# Side-chain swaps in a minibinder against an endonuclease

Target endonuclease: MAFKKRYFKKKENILKGTPYDSMLEKKLHETKLSNARFHCKEDKIYYEVPHTYEPDFVIEKDGITYFIETKGRFRDSTEARKYLFIRDFLPENSELVFIWEKNGTVFPFAKRRKDGTKATHQEWADKQGFRHWVQDQFNEELL

Starting minibinder: QELIIAILKIQIEILRAIIKAFRAKNPPKGDDDIDGPTTPAEATLKRLYEMKKRLLAKLKAAQ

Co-folded model of the target and the binder:
Amino acid sequence: MAFKKRYFKKKENILKGTPYDSMLEKKLHETKLSNARFHCKEDKIYYEVPHTYEPDFVIEKDGITYFIETKGRFRDSTEARKYLFIRDFLPENSELVFIWEKNGTVFPFAKRRKDGTKATHQEWADKQGFRHWVQDQFNEELL
Amino acid sequence: QELIIAILKIQIEILRAIIKAFRAKNPPKGDDDIDGPTTPAEATLKRLYEMKKRLLAKLKAAQ
Repeated sequence: MAFKKRYFKKKENILKGTPYDSMLEKKLHETKLSNARFHCKEDKIYYEVPHTYEPDFVIEKDGITYFIETKGRFRDSTEARKYLFIRDFLPENSELVFIWEKNGTVFPFAKRRKDGTKATHQEWADKQGFRHWVQDQFNEELL
Repeated sequence: QELIIAILKIQIEILRAIIKAFRAKNPPKGDDDIDGPTTPAEATLKRLYEMKKRLLAKLKAAQ
């Protein structure tokens, strides 16, 4: 069963120069959906998938709630990205901060630089604007 | 004193709503851009969070 290569050639030849990504789209838009808008940017719909987050630690101090995430390393880019959304949706009068296990832990899915290094978790947090500390430098008076 | 605290809380809630609305129009991109240039959307969001930090600091001081 080796029809993948032939399928790609057929798909490329037929759809080349068209806006369509599949024969189904092309056939329908030429026939039963001829009056439909096709992949218009103006038709984009934003949708949400609800998630919950349980912070590792919570400190309430001087009318502010501090949510503290302790981390050795992120598993993947999806895990790191979720904290951007968590920060956006934080309760009123609160802040999310990070405490790292070690200084300099590389971000495993980061692109490798010319010198062979990768961005660190600290560099990610700096770029994103999170307050953060390595565990040895943290004291709650810093909050 | 209590009025100042109430005003700060209102300002923080308005800023929170602005951040949510901006994020909805500007979803975050992948983390493989860590070394890339800061986009205009990223710069705007960073500035909004710095404003929130300043408001939180003022709220803390007013307690």

Every structure here was predicted, and every outcome came from scoring a modelled interface rather than from measurement.

## Aspartate 35 to glutamate, glutamine 63 to tyrosine

Both swaps fell in binder loops, where Asp35 formed a salt bridge with target Arg113 and Gln63 rested against target Asp62 and Gly63. The mutant scored below the starting design, which remained the incumbent. It could not be placed reliably on the target, and neither swap can be blamed alone.

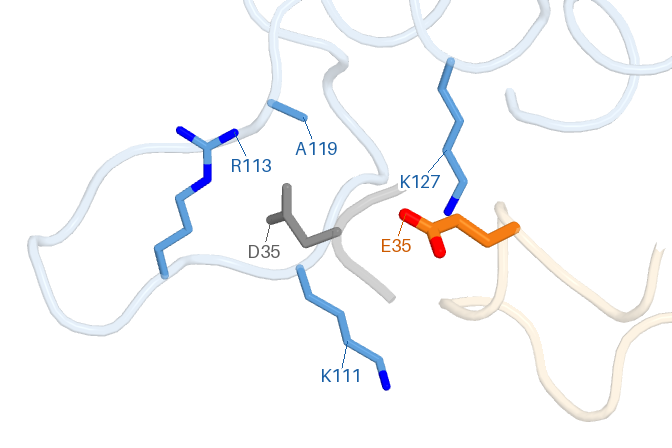
Aspartate 35 to glutamate, overlaid on the earlier pose near target Lys111, Arg113, Ala119 and Lys127, with the old side chain gray, the new one orange and target residues blue. These views use one predicted model apiece and draw its polar contacts as dashes; the discussion ignores those that don't recur across predictions.

## Lysine 46 to tyrosine

Lys46, in the binder's second helix, hydrogen-bonded to the backbone of target Asp126. Tyrosine there was a predicted loss. The pose became uncertain, perhaps because a rigid ring could not reach that backbone as a flexible amine had.

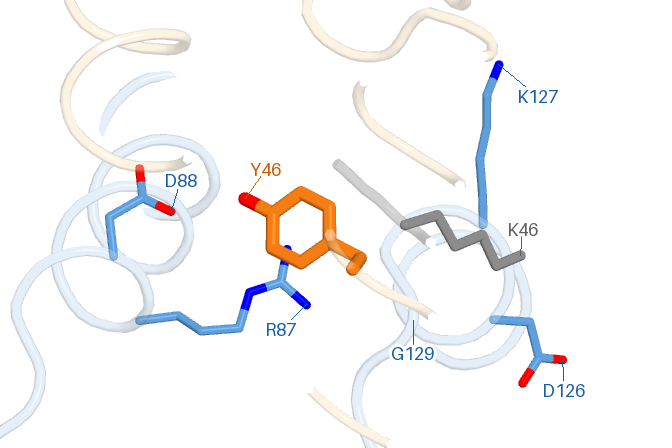
Lysine 46 to tyrosine, overlaid on the earlier pose near target Asp126, Lys127 and Gly129.

## Alanine 24 to methionine, lysine 60 to tryptophan

Ala24, in the binder's first helix, touched target Tyr46. Lys60, in the second, lay against target Asp62 and Ile64, near the like-charged Lys61, and hydrogen-bonded to the Leu143 backbone. The pair was expected to hurt. No dependable pose emerged, though either larger side chain might have crowded its site.

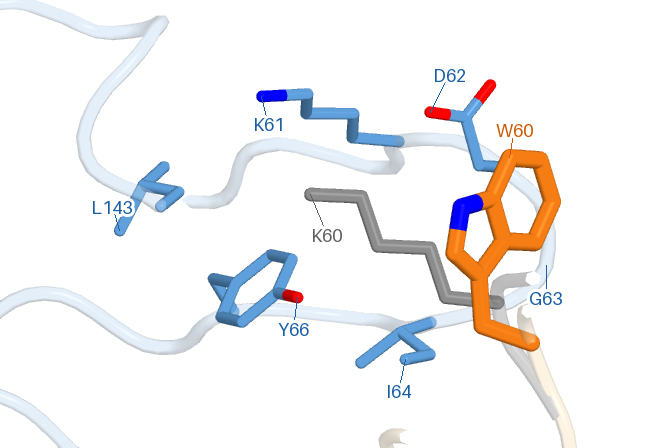
Lysine 60 to tryptophan among target Lys61, Asp62, Ile64 and Leu143.

## Aspartate 35 to glycine

This swap removed the binder loop's salt bridge to target Arg113. The mutant scored above the incumbent and replaced it. Gly35 only grazed the target, but binder Glu42 gained a hydrogen bond to target Gln128 and binder Lys53 met target Arg131, while binder Ile19 left target Asp88. Since the glutamate-bearing mutant had scored lower, glycine's backbone freedom may have mattered more than charge here.

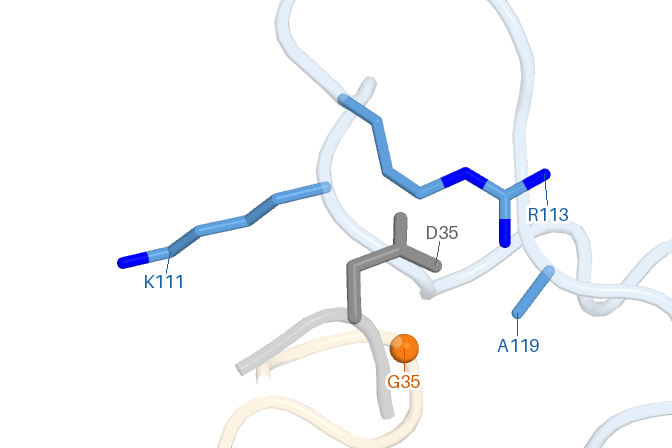
Aspartate 35 to glycine beside target Lys111, Arg113 and Ala119.

## Proline 37 to glutamate, glutamate 42 to asparagine

Pro37, in the binder's loop, only brushed target Lys127, whereas Glu42, in its second helix, formed a salt bridge with that lysine and hydrogen-bonded to target Gln128. The predicted loss was large. No convincing complex formed, possibly because loop stiffness and a charge pair disappeared together.

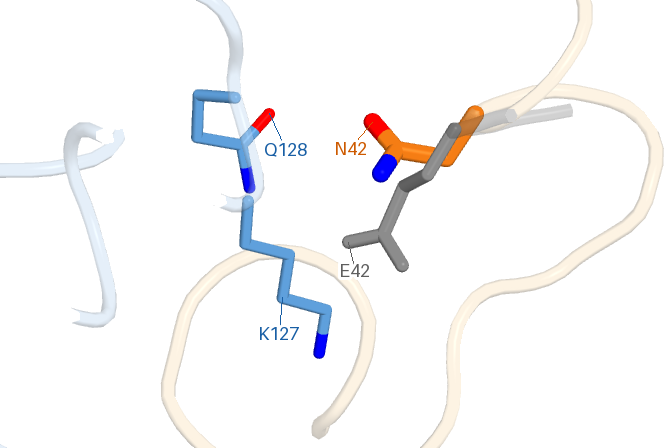
Glutamate 42 to asparagine beside target Lys127 and Gln128.

## Tyrosine 49 to alanine

From the second helix, binder Tyr49 leaned on target Arg87 and hydrogen-bonded to both the side chain and backbone of target Asp88. Alanine scored far below the incumbent. The model could no longer settle the binder, suggesting that the ring and its hydroxyl had served as an anchor.

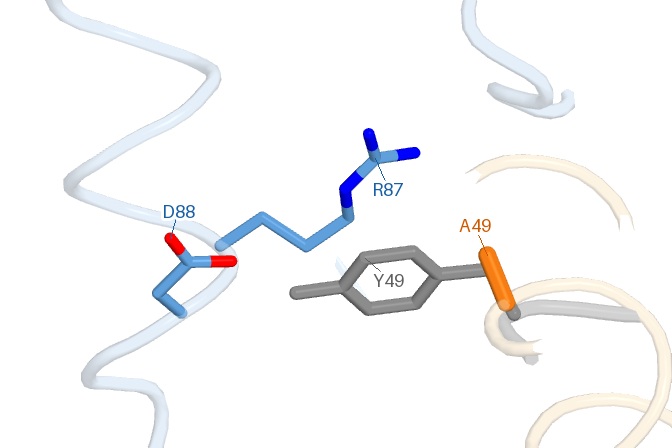
Tyrosine 49 to alanine beside target Arg87 and Asp88.

## Tyrosine 49 to phenylalanine, lysine 60 to tyrosine

These swaps took away the hydroxyl that binder Tyr49 offered target Asp88 and the amine that binder Lys60 offered the target's Leu143 backbone. They were predicted to be very damaging, and the placement was unreliable. That fits a need for the hydroxyl, although the second swap could also explain it.

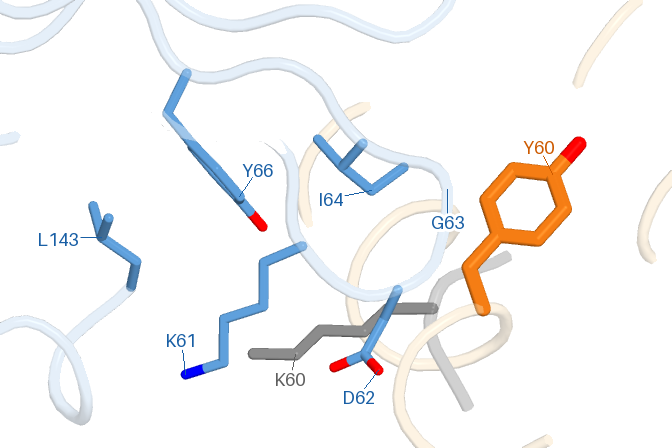
Lysine 60 to tyrosine, overlaid on the earlier pose near target Lys61, Asp62, Ile64 and Leu143.

## Arginine 23 to alanine, tyrosine 49 to glutamine

Arg23, in the binder's first helix, lay against target Phe85 and formed a salt bridge with target Asp88, also the partner of binder Tyr49. The mutant was far inferior by the score and lacked a trustworthy pose. Disturbing both grips on one aspartate was the likely cause.

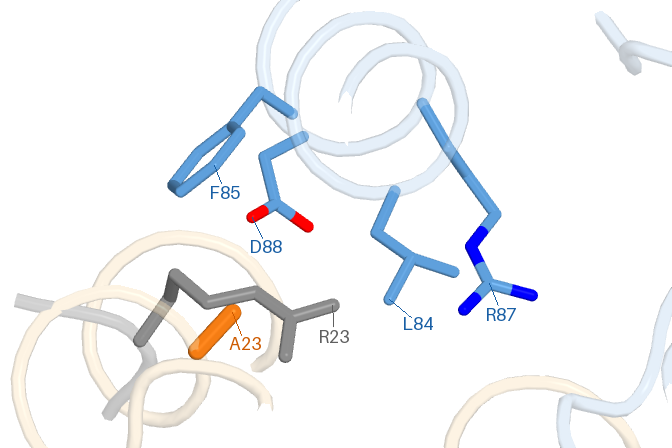
Arginine 23 to alanine near target Leu84, Phe85, Arg87 and Asp88.

## Lysine 46 to glutamate, leucine 59 to serine

Binder Lys46 bonded to the target's Asp126 backbone and touched its Gly129; farther along the helix, Leu59 covered target Ile64 and Asn93. The swaps were expected to hurt badly. With the pose unresolved, the reasons are conjecture: glutamate cannot donate a hydrogen bond to a carbonyl, and serine offers little nonpolar surface.

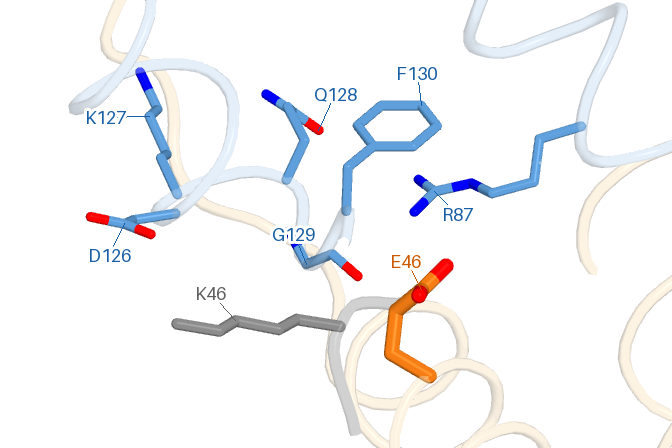
Lysine 46 to glutamate, overlaid on the earlier pose near target Asp126, Lys127, Gln128 and Gly129.

## Glutamate 13 to alanine, lysine 29 to threonine

Glu13, in the binder's first helix, pressed against the like-charged target Glu92, while loop residue Lys29 skimmed target Arg81. The result was a predicted gain, and both swaps were kept. Ala13 and Thr29 made only glancing contact with those same partners. Each swap removed a like charge, so relief of repulsion at either site is plausible.

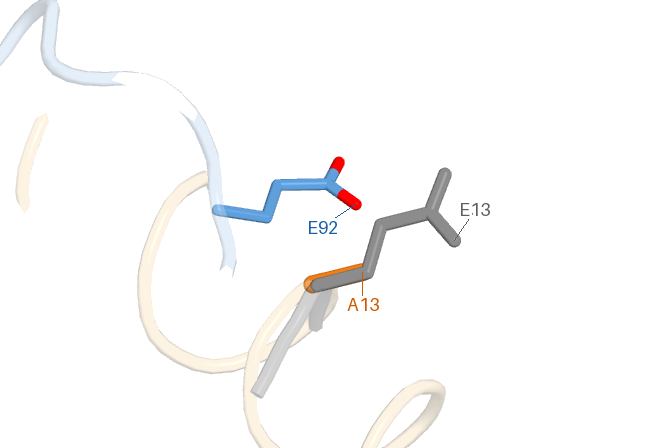
Glutamate 13 to alanine beside target Glu92.

## Glycine 30 to glutamate

Gly30, in the binder's loop, scarcely reached target Arg81. Glutamate scored below the incumbent and was dropped. It formed no salt bridge with that arginine, although the backbone of binder Thr29 gained a hydrogen bond to it, and binder Ile34 traded target Ser77 for Ala110. These contacts do not explain the loss.

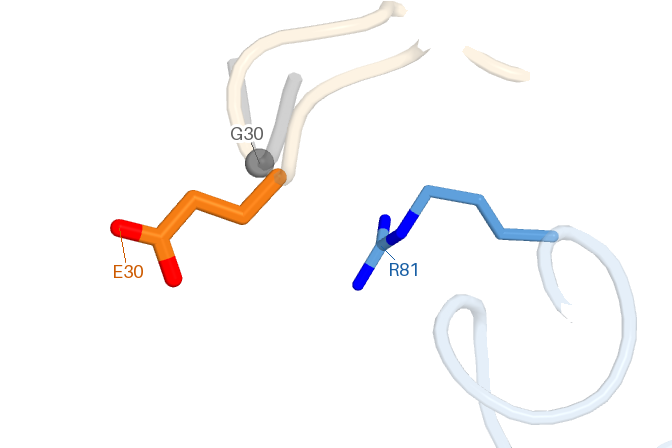
Glycine 30 to glutamate beside target Arg81.

## Threonine 38 to proline, lysine 53 to threonine

Binder Thr38, in the loop, grazed target Lys127; Lys53, in the second helix, hydrogen-bonded to the target's Gly129 backbone and lay against its Arg131. Superior by the score, this mutant became the incumbent. Pro38 now rested on the target lysine, and Thr53 kept the arginine contact without the backbone bond. Other contacts shifted, with binder Lys46 reaching target Gln128 and binder Arg23 leaving target Phe85. A stiffer loop or less positive charge beside target Arg131 could account for the gain.

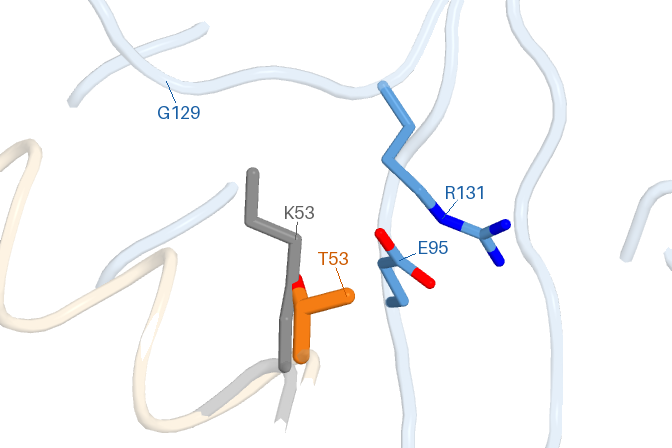
Lysine 53 to threonine near target Glu95, Gly129 and Arg131.

## Glutamate 42 to asparagine

Binder Glu42, still paired with target Lys127 and Gln128, was now swapped alone. This was a predicted loss. The shorter, neutral Asn42 hardly reached either partner, and binder Ile34 and Pro38 also lost contacts with target Lys127. The salt bridge may have held that lysine in place for the loop.

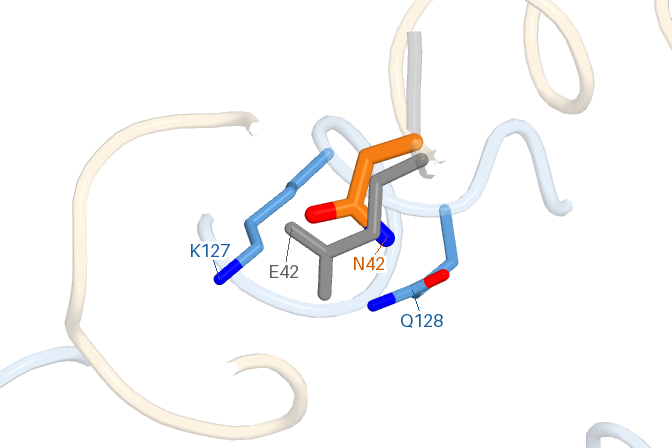
Glutamate 42 to asparagine with target Lys127 and Gln128.

## Glycine 30 to glutamate, leucine 45 to threonine

Binder Gly30 lay at the fringe of target Arg81, and Leu45, in the second helix, had no consistent target partner. The mutant scored above the incumbent, and both swaps were carried forward. Glu30 still only brushed the arginine, as Thr45 did target Arg87. Binder Arg16, Ile34 and Lys60 gained contacts with target Glu92, Trp124 and Ile64 respectively, while binder Leu59 lost its own. Glu30 alone had scored lower in an earlier background, which hints that Thr45 or the changed context helped reseat the binder.

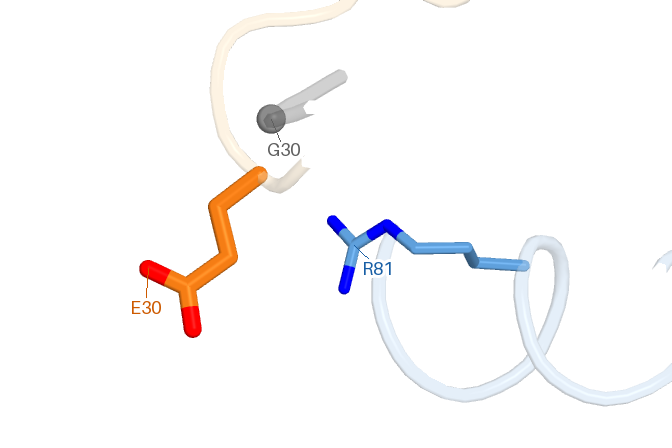
Glycine 30 to glutamate with target Arg81.

## Lysine 46 to glutamate, tyrosine 49 to asparagine

Binder Lys46 held the target's Asp126 backbone, and binder Tyr49 engaged target Arg87 and Asp88. Replacing both was predicted to be highly damaging. Glu46 lay along target residues 127 to 129 without the backbone bond, and Asn49 hydrogen-bonded to target Arg87 instead of Asp88. Binder Lys52, Thr53 and Leu56 also lost contacts, suggesting that the second helix had shifted.

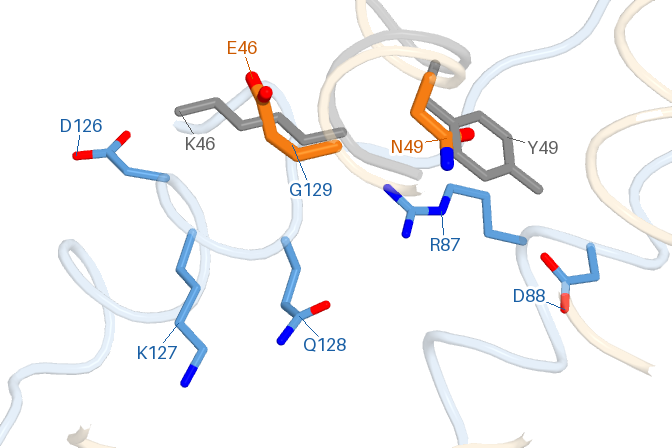
Lysine 46 to glutamate and tyrosine 49 to asparagine near target Arg87, Asp88 and Asp126 through Gly129.

## Proline 37 to glutamate, glutamine 63 to leucine

Binder Pro37 lightly touched target Lys127, and the terminal Gln63 sat against target Asp62. The mutant scored far below the incumbent and had no reliable placement. Both mutants carrying Glu37 fared very poorly, so proline may have shaped the loop, but that swap was never tested alone.

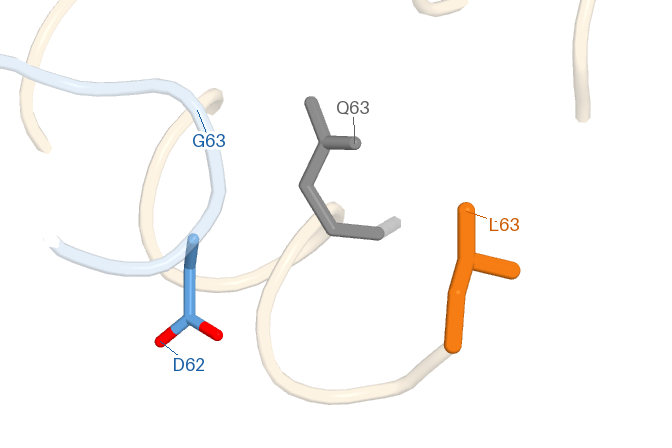
Glutamine 63 to leucine, overlaid on the earlier pose near target Asp62 and Gly63.

## The design and its interface

The best design overall, which scored far above the start, was this one: QELIIAILKIQIAILRAIIKAFRAKNPPTEDDDIGGPPTPAEATTKRLYEMKTRLLAKLKAAQ

It carried Ala13, Thr29, Glu30, Gly35, Pro38, Thr45 and Thr53, and its interface was predicted with confidence.

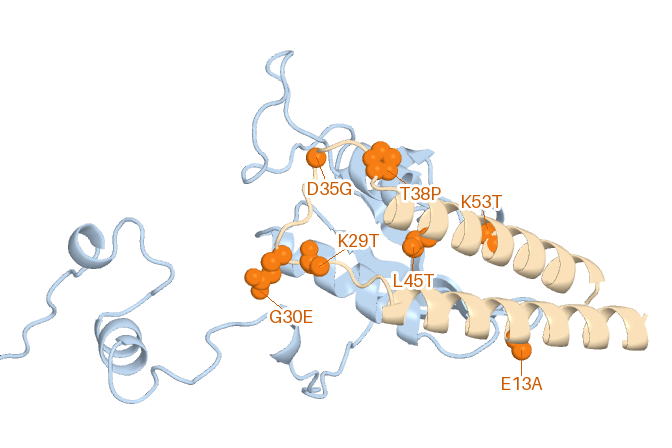
The whole final complex, with the target pale blue, the binder pale orange and side chains that differ from the start as orange spheres.

The predictions favored a binder that held target Asp88 with an arginine at 23 and a tyrosine at 49, offered the target's Asp126 backbone a lysine at 46, and met target Lys127 and Gln128 with a glutamate at 42. Single swaps supported the last three positions. Nonpolar contact came from binder residues that were never varied: Pro28 on target Leu84 and Phe85, Ile34 among target Phe107, Phe109 and Trp124, and Leu56 on target Ile64.

In the binder's loop, the scores favored glycine at 35 and, less certainly, prolines at 37 and 38. Paired swaps also pointed to small neutral side chains at 13, 29 and 53 in place of like charges facing target Glu92, Arg81 and Arg131. The predictions argued against replacing binder Tyr49 or Lys46, putting a shorter, neutral residue at 42 and, on paired evidence only, placing an aromatic ring at 60.